Mutating an antibody Fv against ZapA, residue by residue

The residue that stands out at this site is a helical glutamate, which the starting antibody's heavy CDR3 holds by both backbone and side chain. It belongs to the target, the cell division protein ZapA from Synergistaceae. Every structure and binding verdict here comes from computation, with no experiment behind it.

Target sequence: MDEAREIRSLGDGRYTFWIGRGRYTLSTKIDSARFIRIVEDAGALVEAFPQNLGQDERLVLALLALENRVEELNDKIDALTEKFGAGGDGR

Starting Fv: VH: EVQLVESGPGLVKPSETLSLTCTVSRFINSGHQWTWIRQPPGKGLEWIGGIYGTGLTYYSSWAKSRVTISVDTSKNQFSLKLSSVTAADTAVYYCARKGPSYEDGGPGIALWGQGTLVTVSS VL: DIQMTQSPSSLSASVGDRVTITCQSIKSGSNIDVGWYQQKPGKAPKLLIYEASNLQSGVPSRFSGSGSGTDFTLTISSLQPEDFATYYCAGLDFISMTTTFGQGTKVEIK

Computed backbone of the complex, before any changes:
């Protein structure tokens, strides 16, 4: 709704940006392109949840969804590890 | 106005890879999820997965082992590859767009392509 | 992935009838968002309702959505000739971020 919600560099590794309804400012040494992707991904996830939910609720849902994604990645790593460990040349 | 068009082969042999491309008139917003949905003839809709312009993907449980969704924002395209196809993969395939919650249509799938039939046959 | 059970699978109705279609999540629904879609033969689906109860722009006001938790309802207050179609619910699971369509409900002329 508010098109002024784009991430903005303030210089010297400082950024202002929106996640859902919250505006945040922080400094980081992370490469700018990488940081912008992180903010865009986090914002997209929060904005996948209904607007009638509160900001705190949407942030908690986003945390849980991210933790679930980590668990799924760990499952994939475990499957690859078992494949290589079992045969020494798992495909 | 944003438009989506599916393209790719209409016939795929069993055990091969089904490959489709969706051409969009433009990518507007990193909050849009570009999705694939399929519908076997005479049956219901089945969500496959989606991708954001950053490359972040989500898949249905069955799709995780067989499906890769990719995006190329410089070409205004996103794609579907479905490996090891069988007759059960015969369907009309739709590309579509899911919006962020602050847009009209919210997180609903408000924009759809016309669909393309893919038949898996020897 | 969540499961969405639509009911009924089909119904016959007359123009002017009130039509109600239900969609139920068998898995706990506290983490679900629901949309409703209309599909006519040979056509792509059309979004009717998003976030359970919000009417999509351009959709007639005779369509409405309600519900929360595990039980969701699409209502057509006075069925029109152009409303004979198949209707789908779709649930988004907030934890897995996966979408599941219901089986569909075919609305036919009586």
């Amino acid at each position: 709704m508010d098109e002024a919600r784009e991430i903005r560099s303030l210089g010297d590794g400082r950024y202002t940006f929106w996640i859902g309804r919250g505006r945040y400012t922080l400094s980081t040494k992370i490469d700018s392109a990488r940081f912008i992707r992180i903010v865009e991904d986090a914002g997209a996830l929060v904005e996948a949840f209904p607007q009638n939910l509160g900001q705190d609720e949407r942030l908690v849902l986003a945390l849980l969804a991210l933790e679930n994604r980590v668990e799924e990645l760990n499952d994939k790593i475990d499957a690859l590890t078992e494949k290589f460990g079992a045969g020494g040349d798992g495909r | 106005e944003v438009q989506l068009v599916e393209s790719g082969p209409g016939l795929v042999k069993p055990s091969e890879t089904l490959s489709l491309t969706c051409t969009v008139s433009r990518f507007i917003n990193s909050g849009h999820q570009w999705t694939w949905i399929r519908q076997p003839p005479g049956k219901g809709l089945e969500w496959i997965g989606g991708i954001y312009g950053t490359g972040l993907t989500y898949y249905s449980s069955w799709a995780k082992s067989r499906v890769t969704i990719s995006v190329d924002t410089s070409k205004n395209q996103f794609s579907l590859k479905l490996s090891s196809v069988t007759a059960a993969d015969t369907a009309v395939y739709y590309c579509a767009r899911k919006g962020p919650s602050y847009e009209d249509g919210g997180p609903g799938i408000a924009l759809w392509g016309q669909g393309t039939l893919v038949t898996v046959s020897s | 992935d969540i499961q969405m059970t639509q009911s009924p699978s089909s119904l016959s109705a007359s123009v002017g009838d009130r039509v109600t279609i239900t969609c139920q999540s068998i898995k706990s629904g506290s983490n679900i968002d629901v949309g409703w879609y209309q599909q006519k033969p040979g056509k792509a689906p059309k979004l009717l309702i998003y976030e359970a109860s919000n009417l999509q722009s351009g959709v007639p006001s005779r369509f409405s959505g309600s519900g929360s938790g595990t039980d969701f309802t699409l209502t057509i207050s006075s069925l029109q000739p152009e409303d004979f179609a198949t209707y789908y619910c779709a649930g988004l699971d907030f934890i897995s971020m996966t979408t599941t369509f219901g089986q569909g409900t075919k609305v036919e002329i009586k």

Numbering is sequential along each chain. Antibody residues are marked heavy or light, and all others are the target's.

That glutamate is E47, held by heavy S101 and Y102. Heavy CDR2 lies along target E40, D41, A44 and R69, and heavy K64 pairs with target E72. Light F94, I95 and M97 cover a largely hydrophobic patch that includes target L45, F49, P50, L61 and L64. Each mutant is built on and compared with the incumbent, the best design so far.

With heavy Y to S at position 58 installed, the Fv is predicted to be a far inferior binder. This CDR2 tyrosine only grazes target L45 and R69, yet with serine the complex cannot be placed reliably. The ring's bulk probably matters more than its sparse contacts suggest.

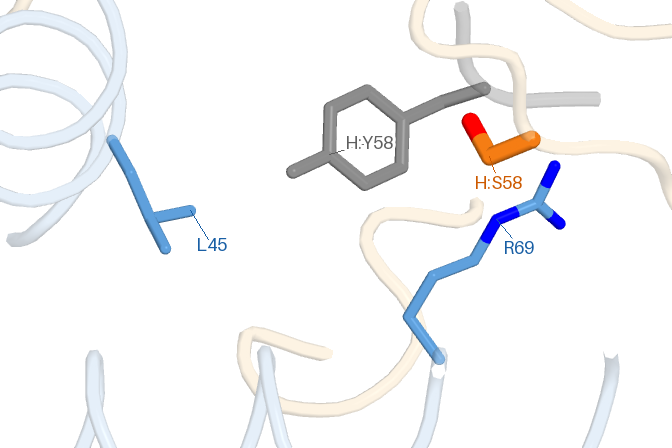
Heavy Y to S at position 58 by target L45 and R69, with the old side chain gray, the new one orange and target residues blue. Each close-up shows one of several predicted models, with close polar atoms joined by dashes; a bond that most other predictions lack is treated as absent in the text.

For heavy Y to F at position 52 with light F to L at 94 and M to Y at 97, computed binding is about unchanged. Heavy F52 moves from target A44 to L45 and A48, and light L94 loses target F49. Light Y97 gives up target L45 and A65 but hydrogen bonds to the A48 backbone. Heavy CDR2 also loses hydrogen bonds, so gains and losses may cancel. The incumbent stays.

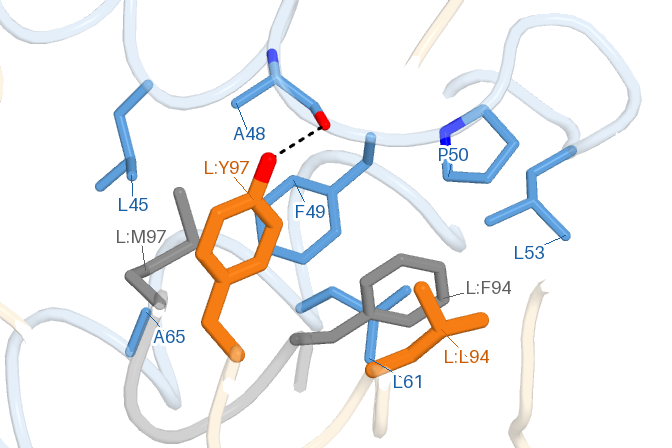
Light F to L at 94 and M to Y at 97, around target A48, F49 and P50.

Introduced together into light CDR3, L to I at position 92 and F to L at 94 give a lower predicted affinity. Position 92 loses its faint touch on target A48, while light L94 keeps target F49 and P50 but misses L61. Leucine may fill this patch less well, though neither mutation is isolated.

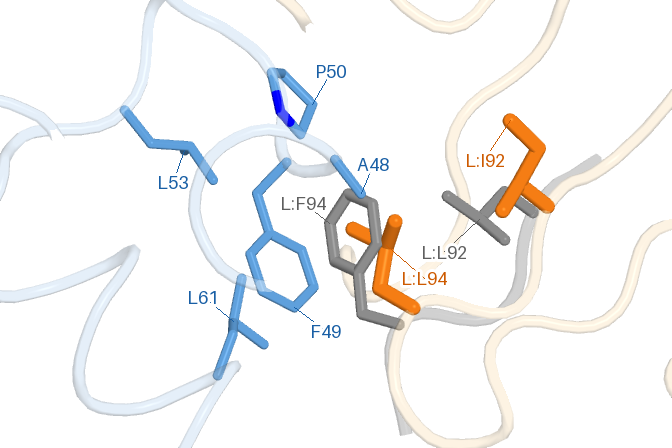
Light L to I at 92 and F to L at 94, near target A48, F49, P50 and L61.

Within heavy CDR2, Y to I at position 52 plus L to N at 56 disfavors binding in the model. Heavy I52 keeps target A44 and adds L45, but heavy N56 hardly reaches target D41 and R69, where leucine rested. New backbone hydrogen bonds nearby apparently do not make up for it.

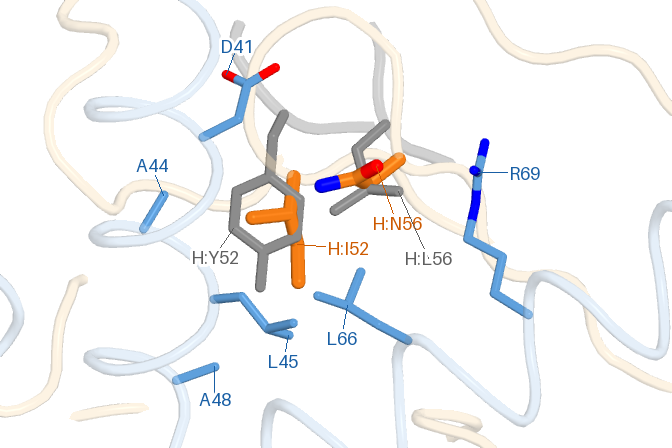
Heavy Y to I at 52 and L to N at 56 by target D41, A44 and R69, with the old binder laid onto the new pose.

The mutant with heavy S to N at position 101, heavy Y to L at 102 and light D to N at 33 behaves as a severely compromised binder in the prediction. The heavy pair held target E47, and light D33 touched target P50. No trustworthy pose emerges, so a disrupted grip on E47 is only a guess.

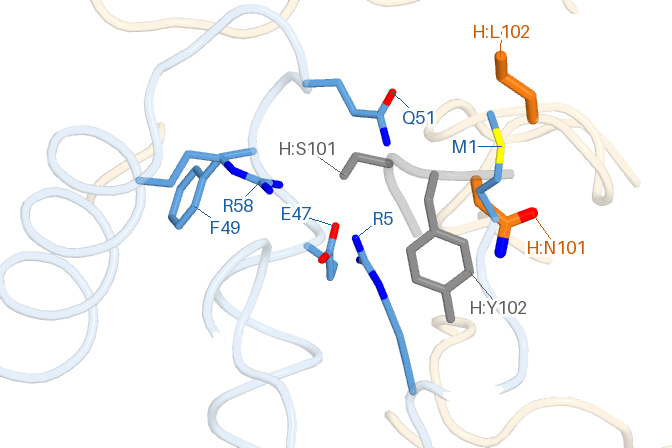
Heavy S to N at 101 and Y to L at 102 by target E47 and R58, with the mutant laid onto the earlier pose.

Swapped into the incumbent, heavy T to P at position 57 and D to A at 104 leave predicted binding much as it is. Proline keeps the backbone hydrogen bond to target R69, presumably through its carbonyl, and heavy 104 has no lasting contact either way. Neither is kept.

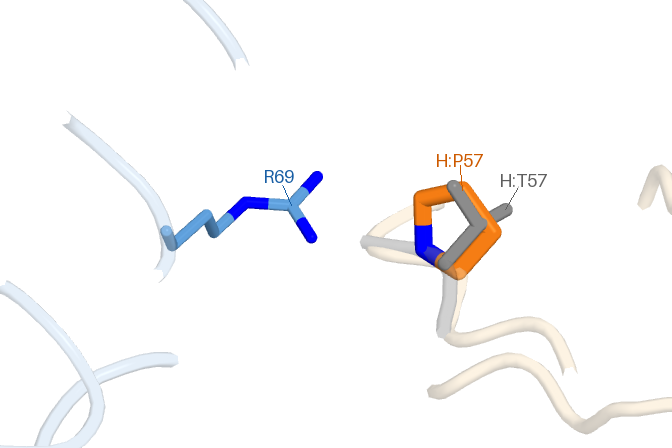
Heavy T to P at 57 beside target R69.

With heavy G to R at both positions 31 and 55, the Fv is a superior binder by prediction. In CDR1, glycine merely brushed target A44, whereas heavy R31 lies across G43 and A44 and hydrogen bonds to the target W18 backbone. Heavy R55 gains a backbone bond to target D41, though its charge sits near target R37. The reach of heavy R31 is the tempting explanation, but the mutations come as a pair. Both enter the incumbent.

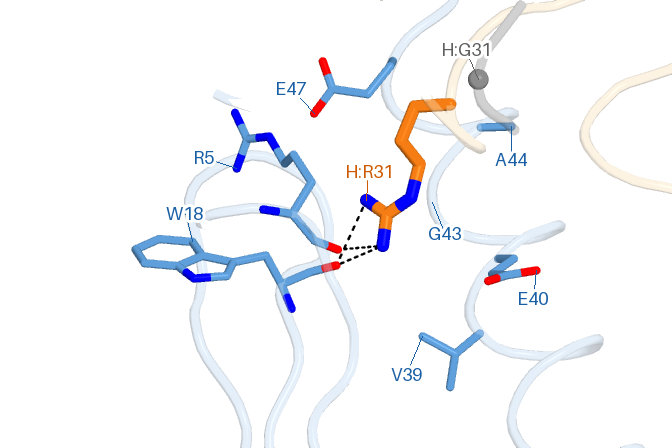
Heavy G to R at 31 among target W18, G43 and A44.

As for heavy Y to F at position 58, predicted binding improves. The ring still rests on target R69 and now meets L45 too. Removing the hydroxyl plausibly suits a nonpolar spot while preserving the bulk that serine lacked. This single mutation is carried forward.

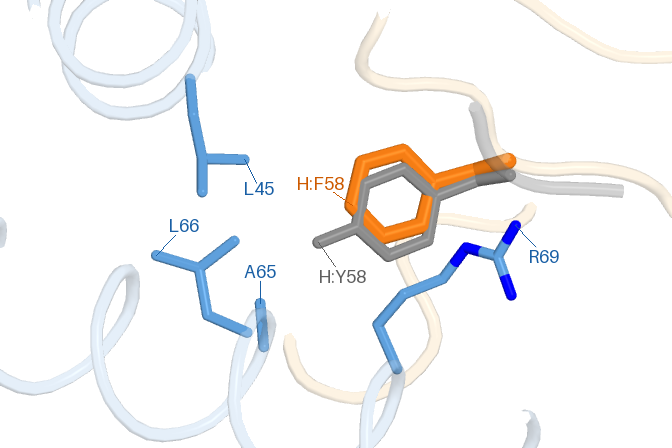
Heavy Y to F at 58 against target L45 and R69.

Introduced into the heavy chain, S to Y at position 30, L to Y at 56 and F to Y at 58 give a sharply reduced computed affinity. Heavy Y30 touches target E40 just as serine did. Heavy Y56 loses target L45 and the backbone bond to D41, and heavy Y58 backs away from L45 and R69. Undoing the previous gain likely explains part of the drop.

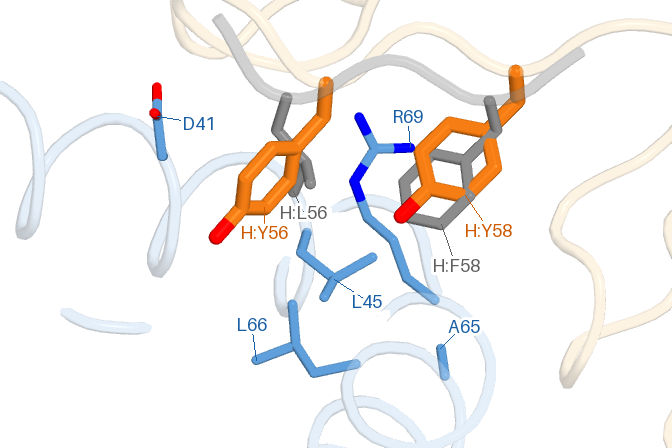
Heavy L to Y at 56 and F to Y at 58, near target D41, L45 and R69.

Heavy G to H at position 53, heavy L to R at 56 and light D to I at 33 together weaken modelled binding. Heavy H53 gains a hydrogen bond to target E40, and light I33 stays on target P50. Heavy R56 forms a salt bridge with target D41 but abandons L45 and L66. The new polar contacts may not repay the lost hydrophobic ones.

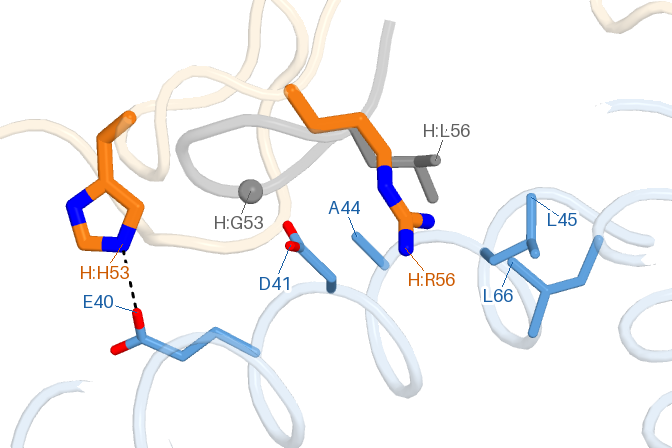
Heavy G to H at 53 and L to R at 56, by target E40, D41, L45 and L66.

The mutant carrying heavy F to I at position 58, heavy Y to R at 102 and light F to W at 94 is predicted to bind far more weakly. Light W94 keeps the old contacts and adds target L53. However, heavy I58 loses target L45 and scarcely meets R69, and heavy R102 leaves target R5 and E47. Losing both heavy rings may mask whatever the tryptophan offers.

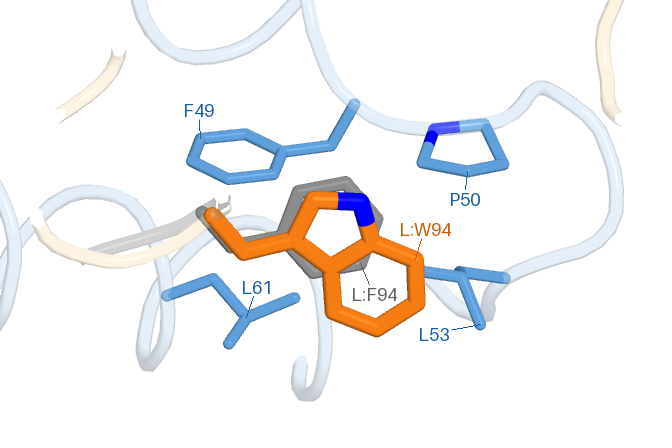
Light F to W at 94 with target F49, P50, L53 and L61.

Swapped into the heavy chain, T to D at position 57, S to F at 101 and E to D at 103 boost predicted binding. Heavy D57 adds a salt bridge to its backbone bond with target R69. Heavy F101 gives up serine's side-chain hydrogen bonds but keeps the backbone pairing with target E47, and spreads over target G20, R21, Q51 and R58. Heavy 103 stays clear of the target. Charge pairing and broader burial could both contribute, and all three mutations join the incumbent.

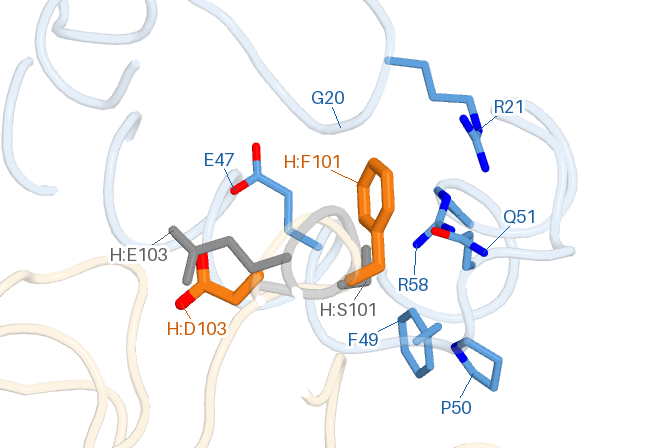
Heavy S to F at 101 and E to D at 103, with target G20, R21, E47, Q51 and R58.

With heavy R to E at position 55 and light F to L at 94, the predicted binder is inferior. Heavy E55 turns the like-charge pairing with target R37 into a salt bridge, but now sits near the acidic target D41 and loses a backbone bond to R69. Light L94 keeps the same partners, while light M97 loses target A65. The charge swap may just relocate the repulsion.

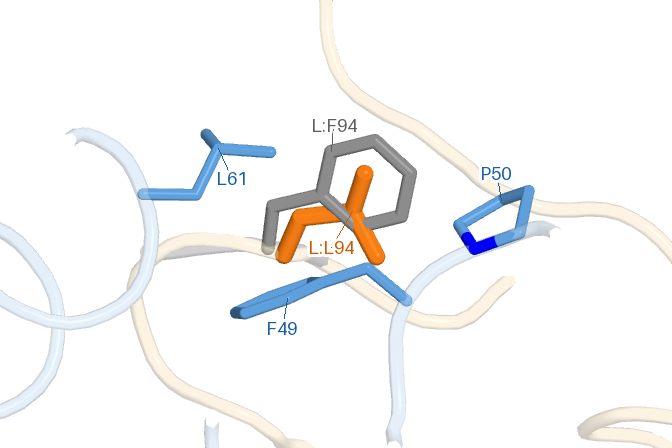
Light F to L at 94 over target F49, P50 and L61.

In the case of heavy Y to F at position 52 and P to G at 100, computed binding suffers. Heavy F52 adds target L45 and A48 to A44, but heavy G100 largely loses proline's contact with target E47. The hydrogen bonds from heavy F101 and Y102 to E47 are altered and lost respectively, suggesting that proline braces the loop.

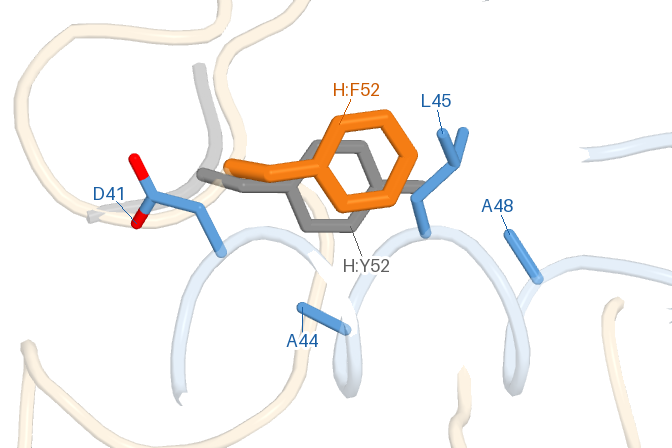
Heavy Y to F at 52 by target A44, L45 and A48.

Introduced together, heavy L to G at position 56 and Y to L at 102 give a much poorer predicted affinity. Glycine has no side chain to lay on target D41 and R69, and leucine loses tyrosine's hold on target R5 and E47. Heavy R31 also loses its salt bridge with target E40, so the damage seems to spread.

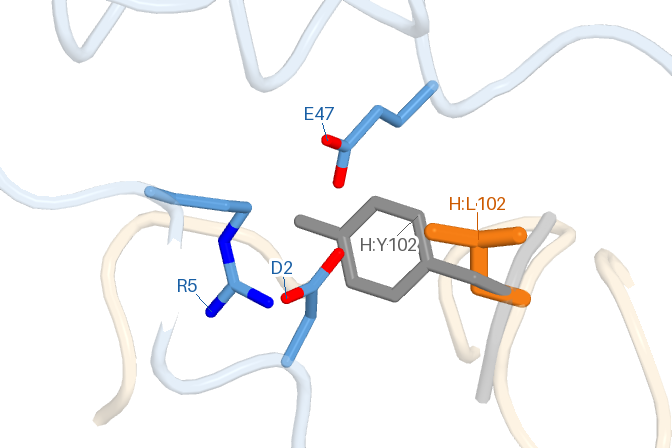
Heavy Y to L at 102 near target R5 and E47.

Heavy Y to I at position 52, heavy D to W at 57 and light S to Y at 96 strongly disfavor binding in the model. Heavy I52 adds target L45, and light Y96 settles against target N68. Heavy W57 keeps the backbone bond to target R69 but cannot form the salt bridge, and heavy CDR1 loses its polar links to target E40. Those losses probably outweigh the extra packing.

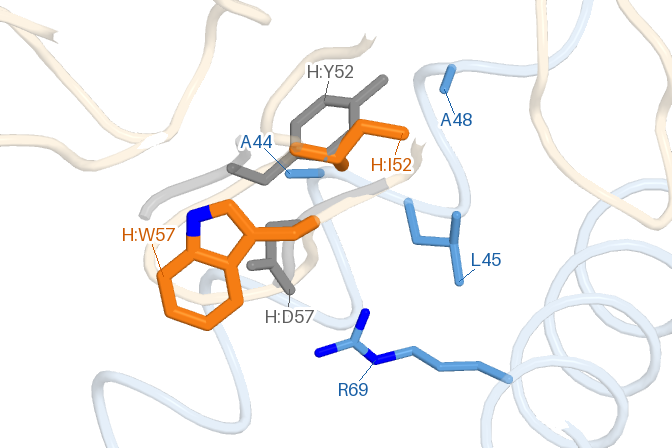
Heavy Y to I at 52 and D to W at 57, by target A44, L45 and R69.

The mutant with heavy R to G at position 31 and Y to H at 102 behaves as a far weaker predicted binder. Glycine forfeits the salt bridges to target E40 and E47 and the bond to the W18 backbone. Heavy H102 leaves target R5 and E47 for Q51. The pose shifts and heavy F101 comes off target G20 and R21, as if the replaced residues had been anchoring that side.

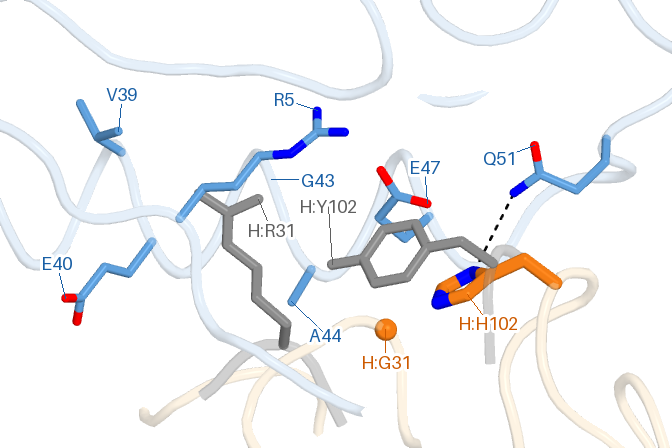
Heavy R to G at 31 and Y to H at 102, around target R5, E40, E47 and Q51.

The best design overall is therefore the incumbent with heavy R31, R55, D57, F58, F101 and D103 and the original light chain. It is predicted to bind far better than the start, with a confidently modelled interface.

Final Fv: VH: EVQLVESGPGLVKPSETLSLTCTVSRFINSRHQWTWIRQPPGKGLEWIGGIYGTRLDFYSSWAKSRVTISVDTSKNQFSLKLSSVTAADTAVYYCARKGPFYDDGGPGIALWGQGTLVTVSS VL: DIQMTQSPSSLSASVGDRVTITCQSIKSGSNIDVGWYQQKPGKAPKLLIYEASNLQSGVPSRFSGSGSGTDFTLTISSLQPEDFATYYCAGLDFISMTTTFGQGTKVEIK

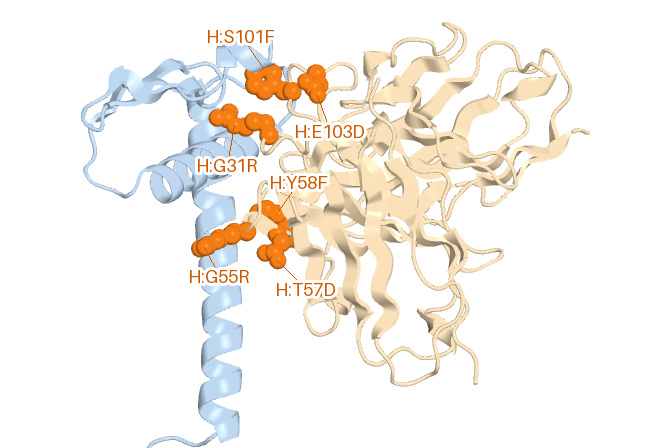
The whole final complex, with the target pale blue, the binder pale orange and side chains that differ from the start as orange spheres.

So what does this ZapA site want? Around target E40 and E47, the predictions favor a long cation at heavy 31 and a CDR3 with proline at heavy 100, an aromatic ring at 101 and tyrosine at 102. Around target D41, L45 and R69, they favor leucine at heavy 56, an acid at 57 and phenylalanine at 58, with heavy K64 paired to target E72. The hydrophobic patch is served by the original light F94, I95 and M97.

The predictions argue against a small side chain at heavy 58, and against replacing heavy L56 or Y102, which accompanies a loss every time. They also warn that a new salt bridge is no guarantee, as heavy E55 and R56 show. Only the preference at heavy 58 rests on single mutations, so treat the rest as inferences from combinations.